Researcher: The target is the exodeoxyribonuclease 7 small subunit from Bacillales, and the binder is a nanobody.

Target sequence: MDKIELLTDDQINALAFEQAIERLENIVDRLESGNVPLEIAIDLFQEGMKLAKRCHKKLENIELKIETLLEEDGEIIKKPFEYEELHKE

Starting nanobody: EVQLQASGGGLVQAGGSLRLSCAASRSILDFFVEGWYRQAPGKQRELVASIFSGGITDYPDSVKGRFAISRDNAENTVYLQMNSLKPEDTAVYYCNTQDRHLENFWGQGTQVTVSS

Backbone model:
Amino acid sequence: MDKIELLTDDQINALAFEQAIERLENIVDRLESGNVPLEIAIDLFQEGMKLAKRCHKKLENIELKIETLLEEDGEIIKKPFEYEELHKE
Amino acid sequence: EVQLQASGGGLVQAGGSLRLSCAASRSILDFFVEGWYRQAPGKQRELVASIFSGGITDYPDSVKGRFAISRDNAENTVYLQMNSLKPEDTAVYYCNTQDRHLENFWGQGTQVTVSS
Repeated sequence: MDKIELLTDDQINALAFEQAIERLENIVDRLESGNVPLEIAIDLFQEGMKLAKRCHKKLENIELKIETLLEEDGEIIKKPFEYEELHKE
Repeated sequence: EVQLQASGGGLVQAGGSLRLSCAASRSILDFFVEGWYRQAPGKQRELVASIFSGGITDYPDSVKGRFAISRDNAENTVYLQMNSLKPEDTAVYYCNTQDRHLENFWGQGTQVTVSS
């Protein structure tokens, strides 16, 4: 049985969001198959956790970027939080 | 099945260059990652270059700046340009690809020998 080649930390950190999501989905599909020896499954799960963390970090950066763009548009009515404050919830 | 054919190895003087080729039997756009590995006698196989489906490349510090991986999608071929070769780079070089189901495909090795 061929050994699965795991990504190194450097490779994981080099991935774009789309490749990281794709790899994570591939790992999940492989783990769901049930044909993976326990030691290999643990290694895949660990790689999956690293990928999920990287994806989460990239989503946080995108969220911050969107908030910056909304502030540059300058419309008070468009801001969800200030909108809620104006309605005296 | 995927067949990988590695070629381009040989004898070269220290400081010289070689280009290795890895031709695939089907479209390399179908793979998540292609890589080059090397194995010297008595040592474990080590990754020396990788290229991902999006074109992103990565290298270990031992070869960074000296080796460059690239691909030609029309020819279904992945290349490894090796510059500033050192005797320590002497090894059998293998290309590898991993598909989106985590299945690995290995080419036969090509010998690279760097004389001092």

How does it sit?

Modeller: All structures and binding changes here are computed, not measured. Numbering is sequential along each chain, without an antibody scheme. The nanobody's CDR3 spans the target's N-terminal loop and the helix carrying Glu22, Arg23 and Arg30. Phe32 in CDR1 lies against that helix too, while CDR2 covers the target's Gln11, Leu15 and Ala16. Framework residues Tyr37 and Trp106 touch the target's Glu5. Each variant is compared with the parent, the best design so far.

Researcher: Assess whether p.Arg100Phe in CDR3 damages binding.

Modeller: It does; predicted binding suffers. Arg100 forms a salt bridge with the target's Glu22, which a neutral ring cannot replace. The variant has no reliable pose, and the parent stays.

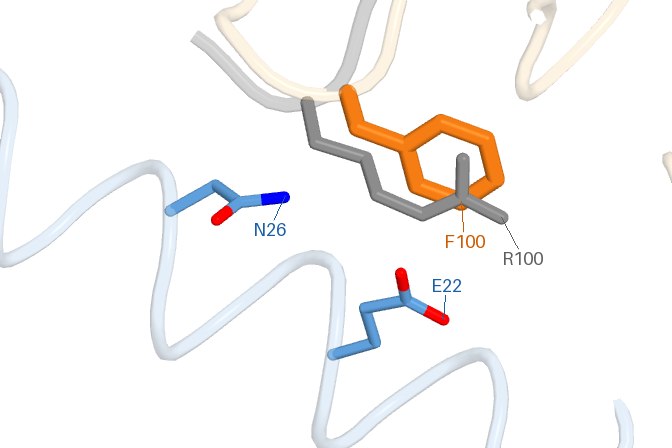
p.Arg100Phe by target Glu22 and Asn26, with the old side chain gray, the new one orange and target residues blue. Each close-up shows one of several predicted models, with close polar atoms joined by dashes; a bond that most other predictions lack is treated as absent in the text.

Researcher: Is the interaction likely to be reinforced by p.Leu102Phe in CDR3?

Modeller: Yes, likely reinforced. Leu102 rests against the target's Arg23, Ile27, Arg30 and Leu44. Phenylalanine keeps these and also reaches Ile4 and Asn26. Fuller coverage of this partly hydrophobic patch apparently outweighs losing the nanobody's Glu103 salt bridge and Asn104 hydrogen bond. This becomes the parent.

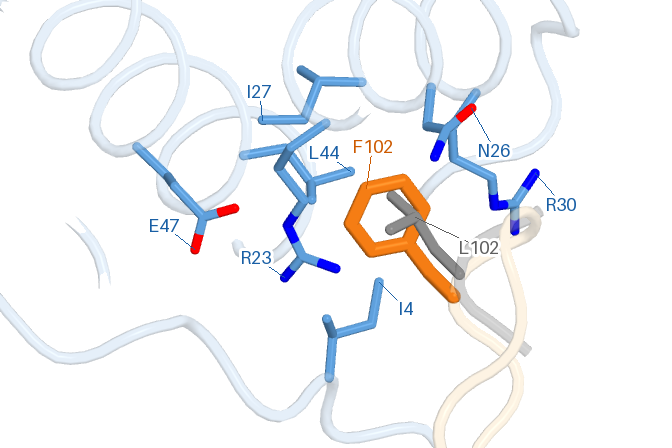
p.Leu102Phe among target Ile4, Arg23, Asn26, Ile27, Arg30 and Leu44.

Researcher: What is the expected outcome of p.Phe32Ala, p.Ser50Tyr and p.Phe102Leu together?

Modeller: Probably greatly diminished binding, with no dependable pose. Alanine removes the ring lying on the target's Leu15, Glu22 and Arg23. Tyrosine replaces a small CDR2 hydrogen-bond partner of target Gln11, and leucine reverses the previous gain. The blame can't be apportioned, and none is kept.

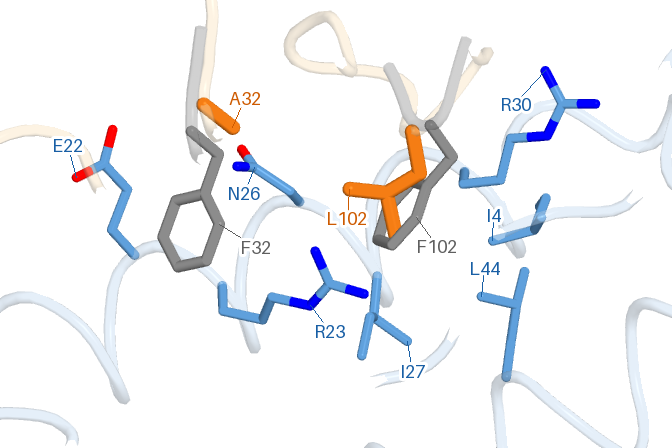
p.Phe102Leu and p.Phe32Ala near target Glu22, Arg23, Ile27 and Leu44.

Researcher: Assess whether p.Ser53Leu in CDR2 damages binding.

Modeller: It does, severely, in the prediction. The parent's Ser53 hydrogen-bonds to the target's Glu22. Leucine may be too bulky and greasy beside that carboxylate, though no trustworthy pose emerges to show it. Serine stays.

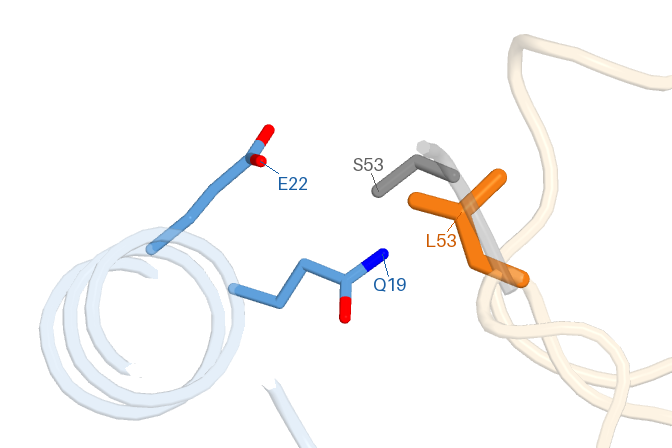
p.Ser53Leu beside target Gln19 and Glu22.

Researcher: Is binding likely to be reinforced by p.Asn104Gln in CDR3?

Modeller: No, likely left about as is. Asn104 leans on the target's Glu5. The longer glutamine also touches Ile4 and hydrogen-bonds to the backbone of Lys3 and Glu5, while the nanobody's Arg100 loses its packing against target Glu22. The new contacts bring no clear gain, so the parent stands.

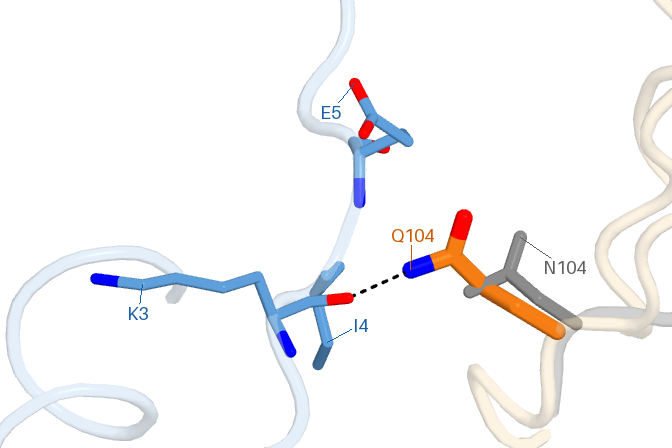
p.Asn104Gln along target Lys3, Ile4 and Glu5.

Researcher: What is the expected outcome of p.Gln98Trp, p.Arg100Ser and p.Asn104Arg together in CDR3?

Modeller: Probably much weaker binding. In the parent, Gln98 hydrogen-bonds to the target's Glu5 backbone and Arg23, Arg100 pairs with Glu22, and Asn104 touches Glu5. The variant alters all three and finds no convincing pose. Any of them could be responsible, and all are dropped.

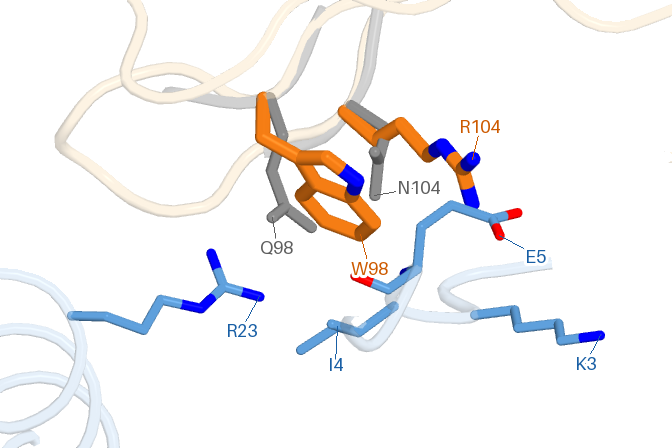
p.Gln98Trp and p.Asn104Arg, laid onto the parent's pose, near target Lys3, Ile4, Glu5 and Arg23.

Researcher: Assess whether p.Asn104Arg alone damages binding.

Modeller: It does; predicted binding collapses, so this mutation could by itself account for the previous result. Arginine might seem a good partner for the target's Glu5, which Asn104 touches, but no reliable pose forms. Its length, or its charge near target Lys3, may be the trouble. It is discarded.

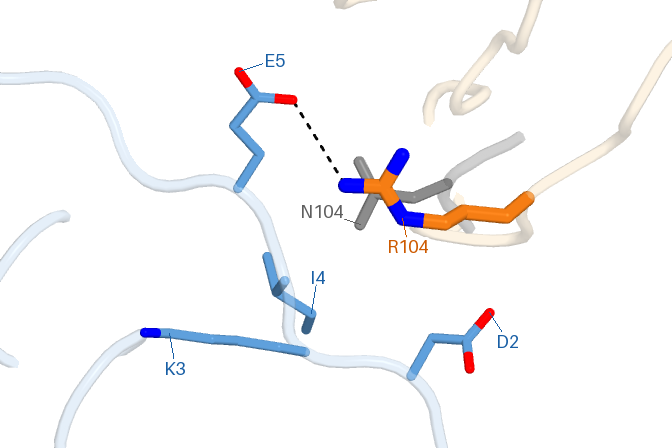
p.Asn104Arg by target Asp2, Lys3, Ile4 and Glu5.

Researcher: Is the interaction likely to be reinforced by p.Asp58Glu in CDR2?

Modeller: No, likely much the same. Aspartate touches the target's Ala14. Glutamate reaches Asp10 and Gln11 instead, bringing two negative charges together. The nanobody's Ser53 also loses its hydrogen bond, which suggests that bond is dispensable. The parent is retained.

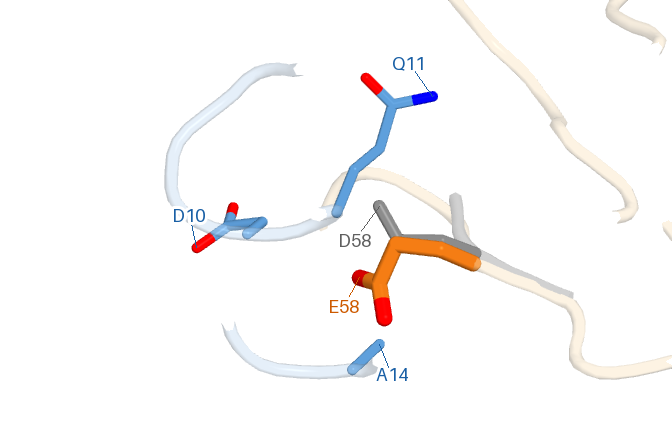
p.Asp58Glu near target Asp10, Gln11 and Ala14.

Researcher: What is the expected outcome of p.Asn104Asp?

Modeller: Probably improved binding. Aspartate keeps the contact with the target's Glu5 and adds a hydrogen bond to its backbone. Glutamine bonded there without benefit, so charge may matter: an acid could suit nearby target Lys3, though no salt bridge appears. Despite some lost contacts at the nanobody's Phe32, Ser53 and Arg100, this is the new parent.

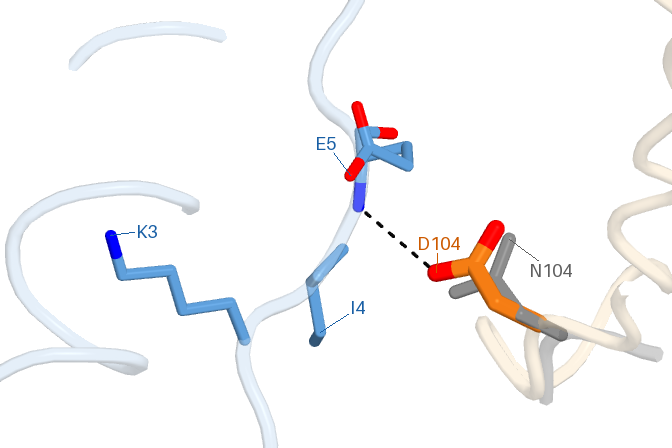
p.Asn104Asp along target Lys3, Ile4 and Glu5.

Researcher: Assess whether p.Asn96Asp in CDR3 damages binding.

Modeller: It does; modelled binding suffers heavily, and no pose is credible. Asn96 only grazes the target's Glu5, so lost contacts explain little. A further negative charge near that glutamate may repel it. Asparagine stays.

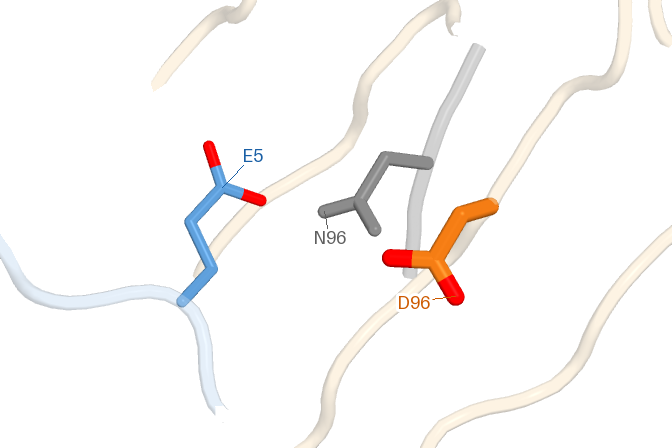
p.Asn96Asp near target Glu5.

Researcher: Is binding likely to be reinforced by p.Ser50Gln in CDR2?

Modeller: No, likely badly undermined. Ser50 hydrogen-bonds to the target's Gln11. Glutamine can form hydrogen bonds too, but may be too long for the space. The pose becomes uncertain, and the mutation is dropped.

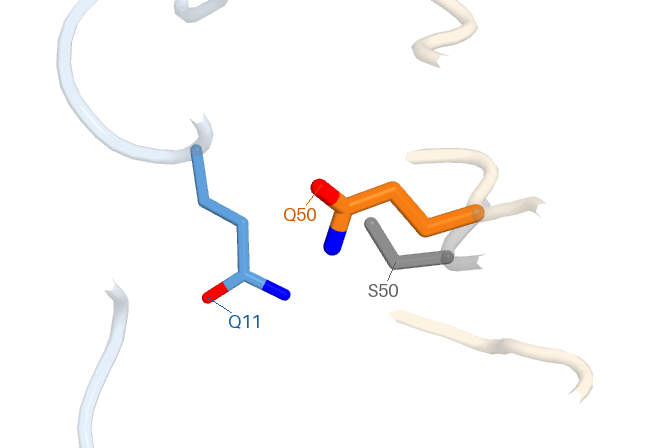
p.Ser50Gln facing target Gln11.

Researcher: What is the expected outcome of p.Ser50His?

Modeller: Probably sharply diminished binding, again without a settled pose. A rigid ring may crowd the target's Gln11 where serine's hydroxyl fits. The parent stays.

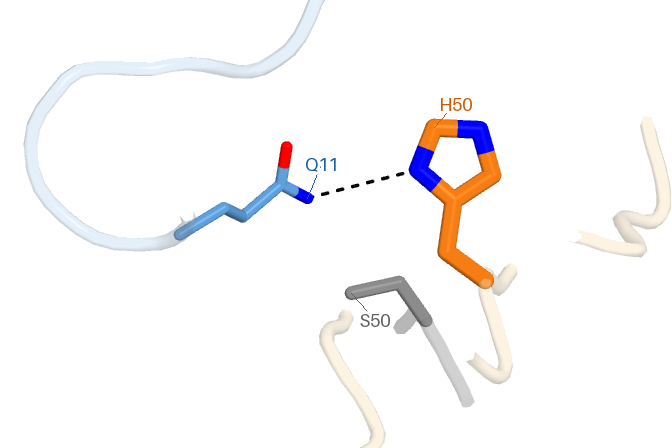
p.Ser50His facing target Gln11.

Researcher: Assess whether p.Ser50Gly damages binding.

Modeller: It does; predicted binding falls steeply, with no reliable pose. Glycine can't crowd anything, but it lacks the hydroxyl that bonds to the target's Gln11. The position seems to need both small size and a polar group, so serine remains.

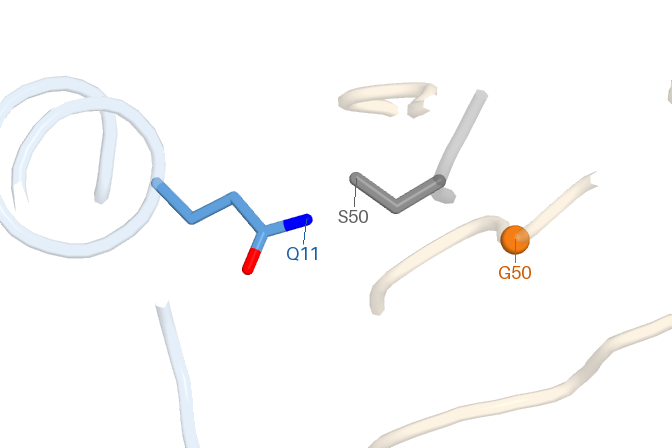
p.Ser50Gly facing target Gln11.

Researcher: Is the interaction likely to be reinforced by p.Arg100Val?

Modeller: No, likely strongly undermined, and the pose is doubtful. Like phenylalanine, valine gives up the salt bridge to the target's Glu22. Large and small hydrophobic residues both do worse, which points to arginine's charge and reach. It stays.

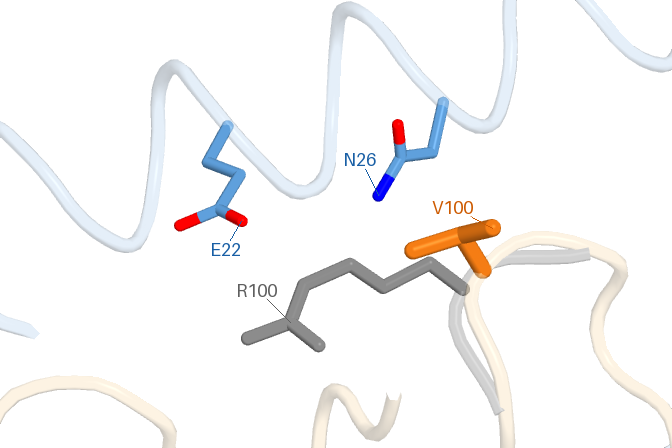
p.Arg100Val by target Glu22 and Asn26.

Researcher: What is the expected outcome of p.Phe102Val?

Modeller: Probably greatly reduced binding. Valine still touches the target's Asn26 and Ile27, but loses the ring's packing against Ile4, Arg23, Arg30 and Leu44. New backbone hydrogen bonds to target Arg30 and a regained Leu15 contact don't compensate. Phenylalanine over leucine and valine suggests this patch rewards bulk, and the ring is kept.

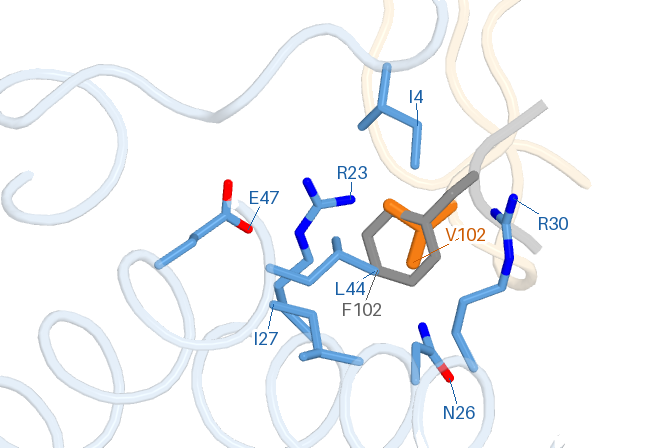
p.Phe102Val among target Ile4, Arg23, Asn26, Ile27, Arg30 and Leu44.

Researcher: Assess whether p.Phe52Asn in CDR2 damages binding.

Modeller: It does; computed binding is far weaker, with no dependable pose. Phe52 covers the target's Gln11 and Leu15, and a small amide presumably can't shield that leucine as a ring does. The parent stands.

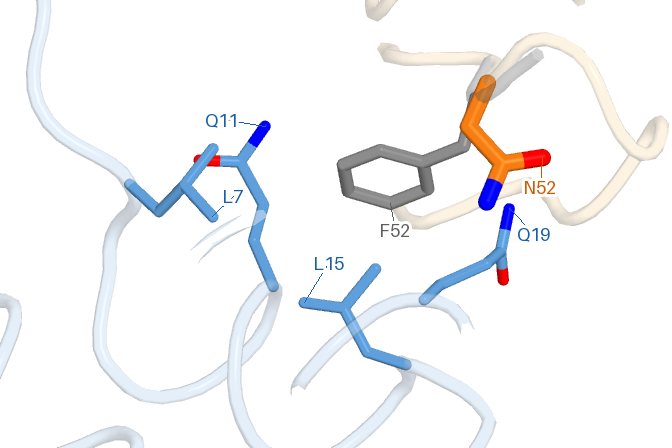
p.Phe52Asn, laid onto the parent's pose, near target Leu7, Gln11, Leu15 and Gln19.

Researcher: Is binding likely to be reinforced by p.Ile56Asn in CDR2?

Modeller: Yes, likely reinforced. Isoleucine rests on the target's Ala14 and Ala16. Asparagine instead hydrogen-bonds to the Ala14 backbone and to Gln19, and the nanobody's Phe32 regains target Leu15. This spot seems to offer more to an amide than to a hydrocarbon. The variant becomes the parent.

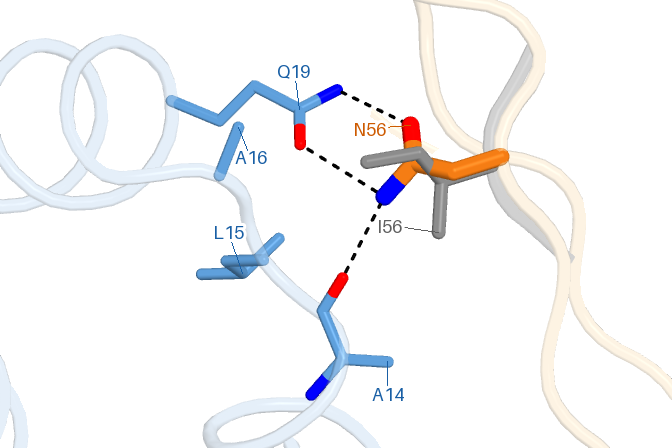
p.Ile56Asn near target Ala14, Leu15, Ala16 and Gln19.

Researcher: What is the expected outcome of p.His101Lys in CDR3?

Modeller: Probably unchanged binding. Both side chains make only a glancing contact with the target's Arg30, so little seems at stake. Histidine stays.

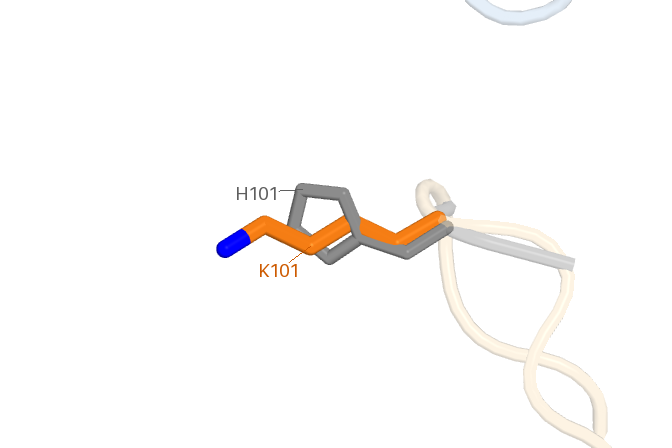
p.His101Lys, with no target residue close enough to be drawn.

Researcher: Assess whether p.Ile28Leu, p.Glu34Gln and p.Asp58Ser together damage binding.

Modeller: They don't; predicted binding improves. The two CDR1 positions, 28 and 34, make no lasting target contact before or after. In this parent, Asp58 sits close to the target's like-charged Asp10. Serine removes that repulsion and hydrogen-bonds to the backbone of Asp10 and Gln11. The nanobody's Tyr37 and Ser50 also gain packing against target Glu5 and Gln11, respectively. Serine offers the most visible explanation, but no variant isolates it. All three are carried forward.

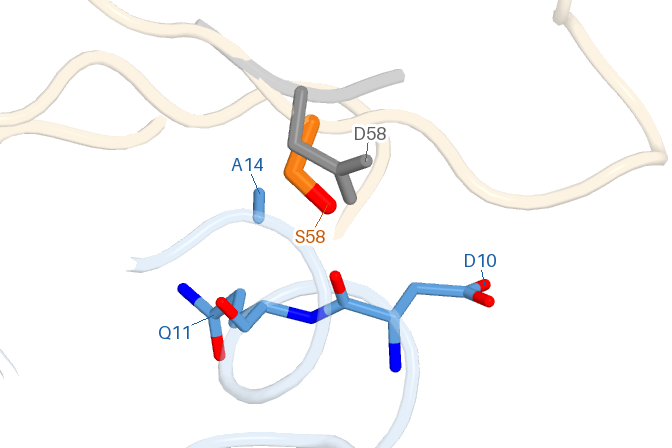
p.Asp58Ser near target Asp10, Gln11 and Ala14.

Researcher: Which design is best overall?

Modeller: That one, combining p.Ile28Leu, p.Glu34Gln, p.Ile56Asn, p.Asp58Ser, p.Leu102Phe and p.Asn104Asp. It is predicted to bind far better than the start, with a confidently modelled interface.

Final nanobody: EVQLQASGGGLVQAGGSLRLSCAASRSLLDFFVQGWYRQAPGKQRELVASIFSGGNTSYPDSVKGRFAISRDNAENTVYLQMNSLKPEDTAVYYCNTQDRHFEDFWGQGTQVTVSS

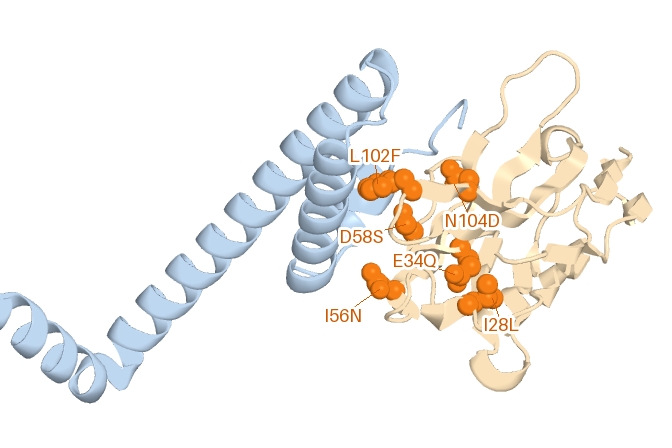
The whole final complex, with the target pale blue, the nanobody pale orange and side chains that differ from the start as orange spheres.

Researcher: What does this target want from a binder?

Modeller: The predictions favor aromatic rings at nanobody position 102, over the target's Ile27 and Leu44, and at 52, over Leu15. They favor arginine at 100 opposite target Glu22, and short polar side chains for hydrogen bonding: serine at 50 for Gln11, asparagine at 56 for Ala14 and Gln19, aspartate at 104 for the Glu5 backbone, and possibly serine at 58. The nanobody's Phe32 and Gln98 keep their interface roles, though neither is changed alone.

They disfavor shrinking the rings at 52 and 102, removing the charge at 100, making 50 larger or smaller, and placing leucine at 53, aspartate at 96 or arginine at 104.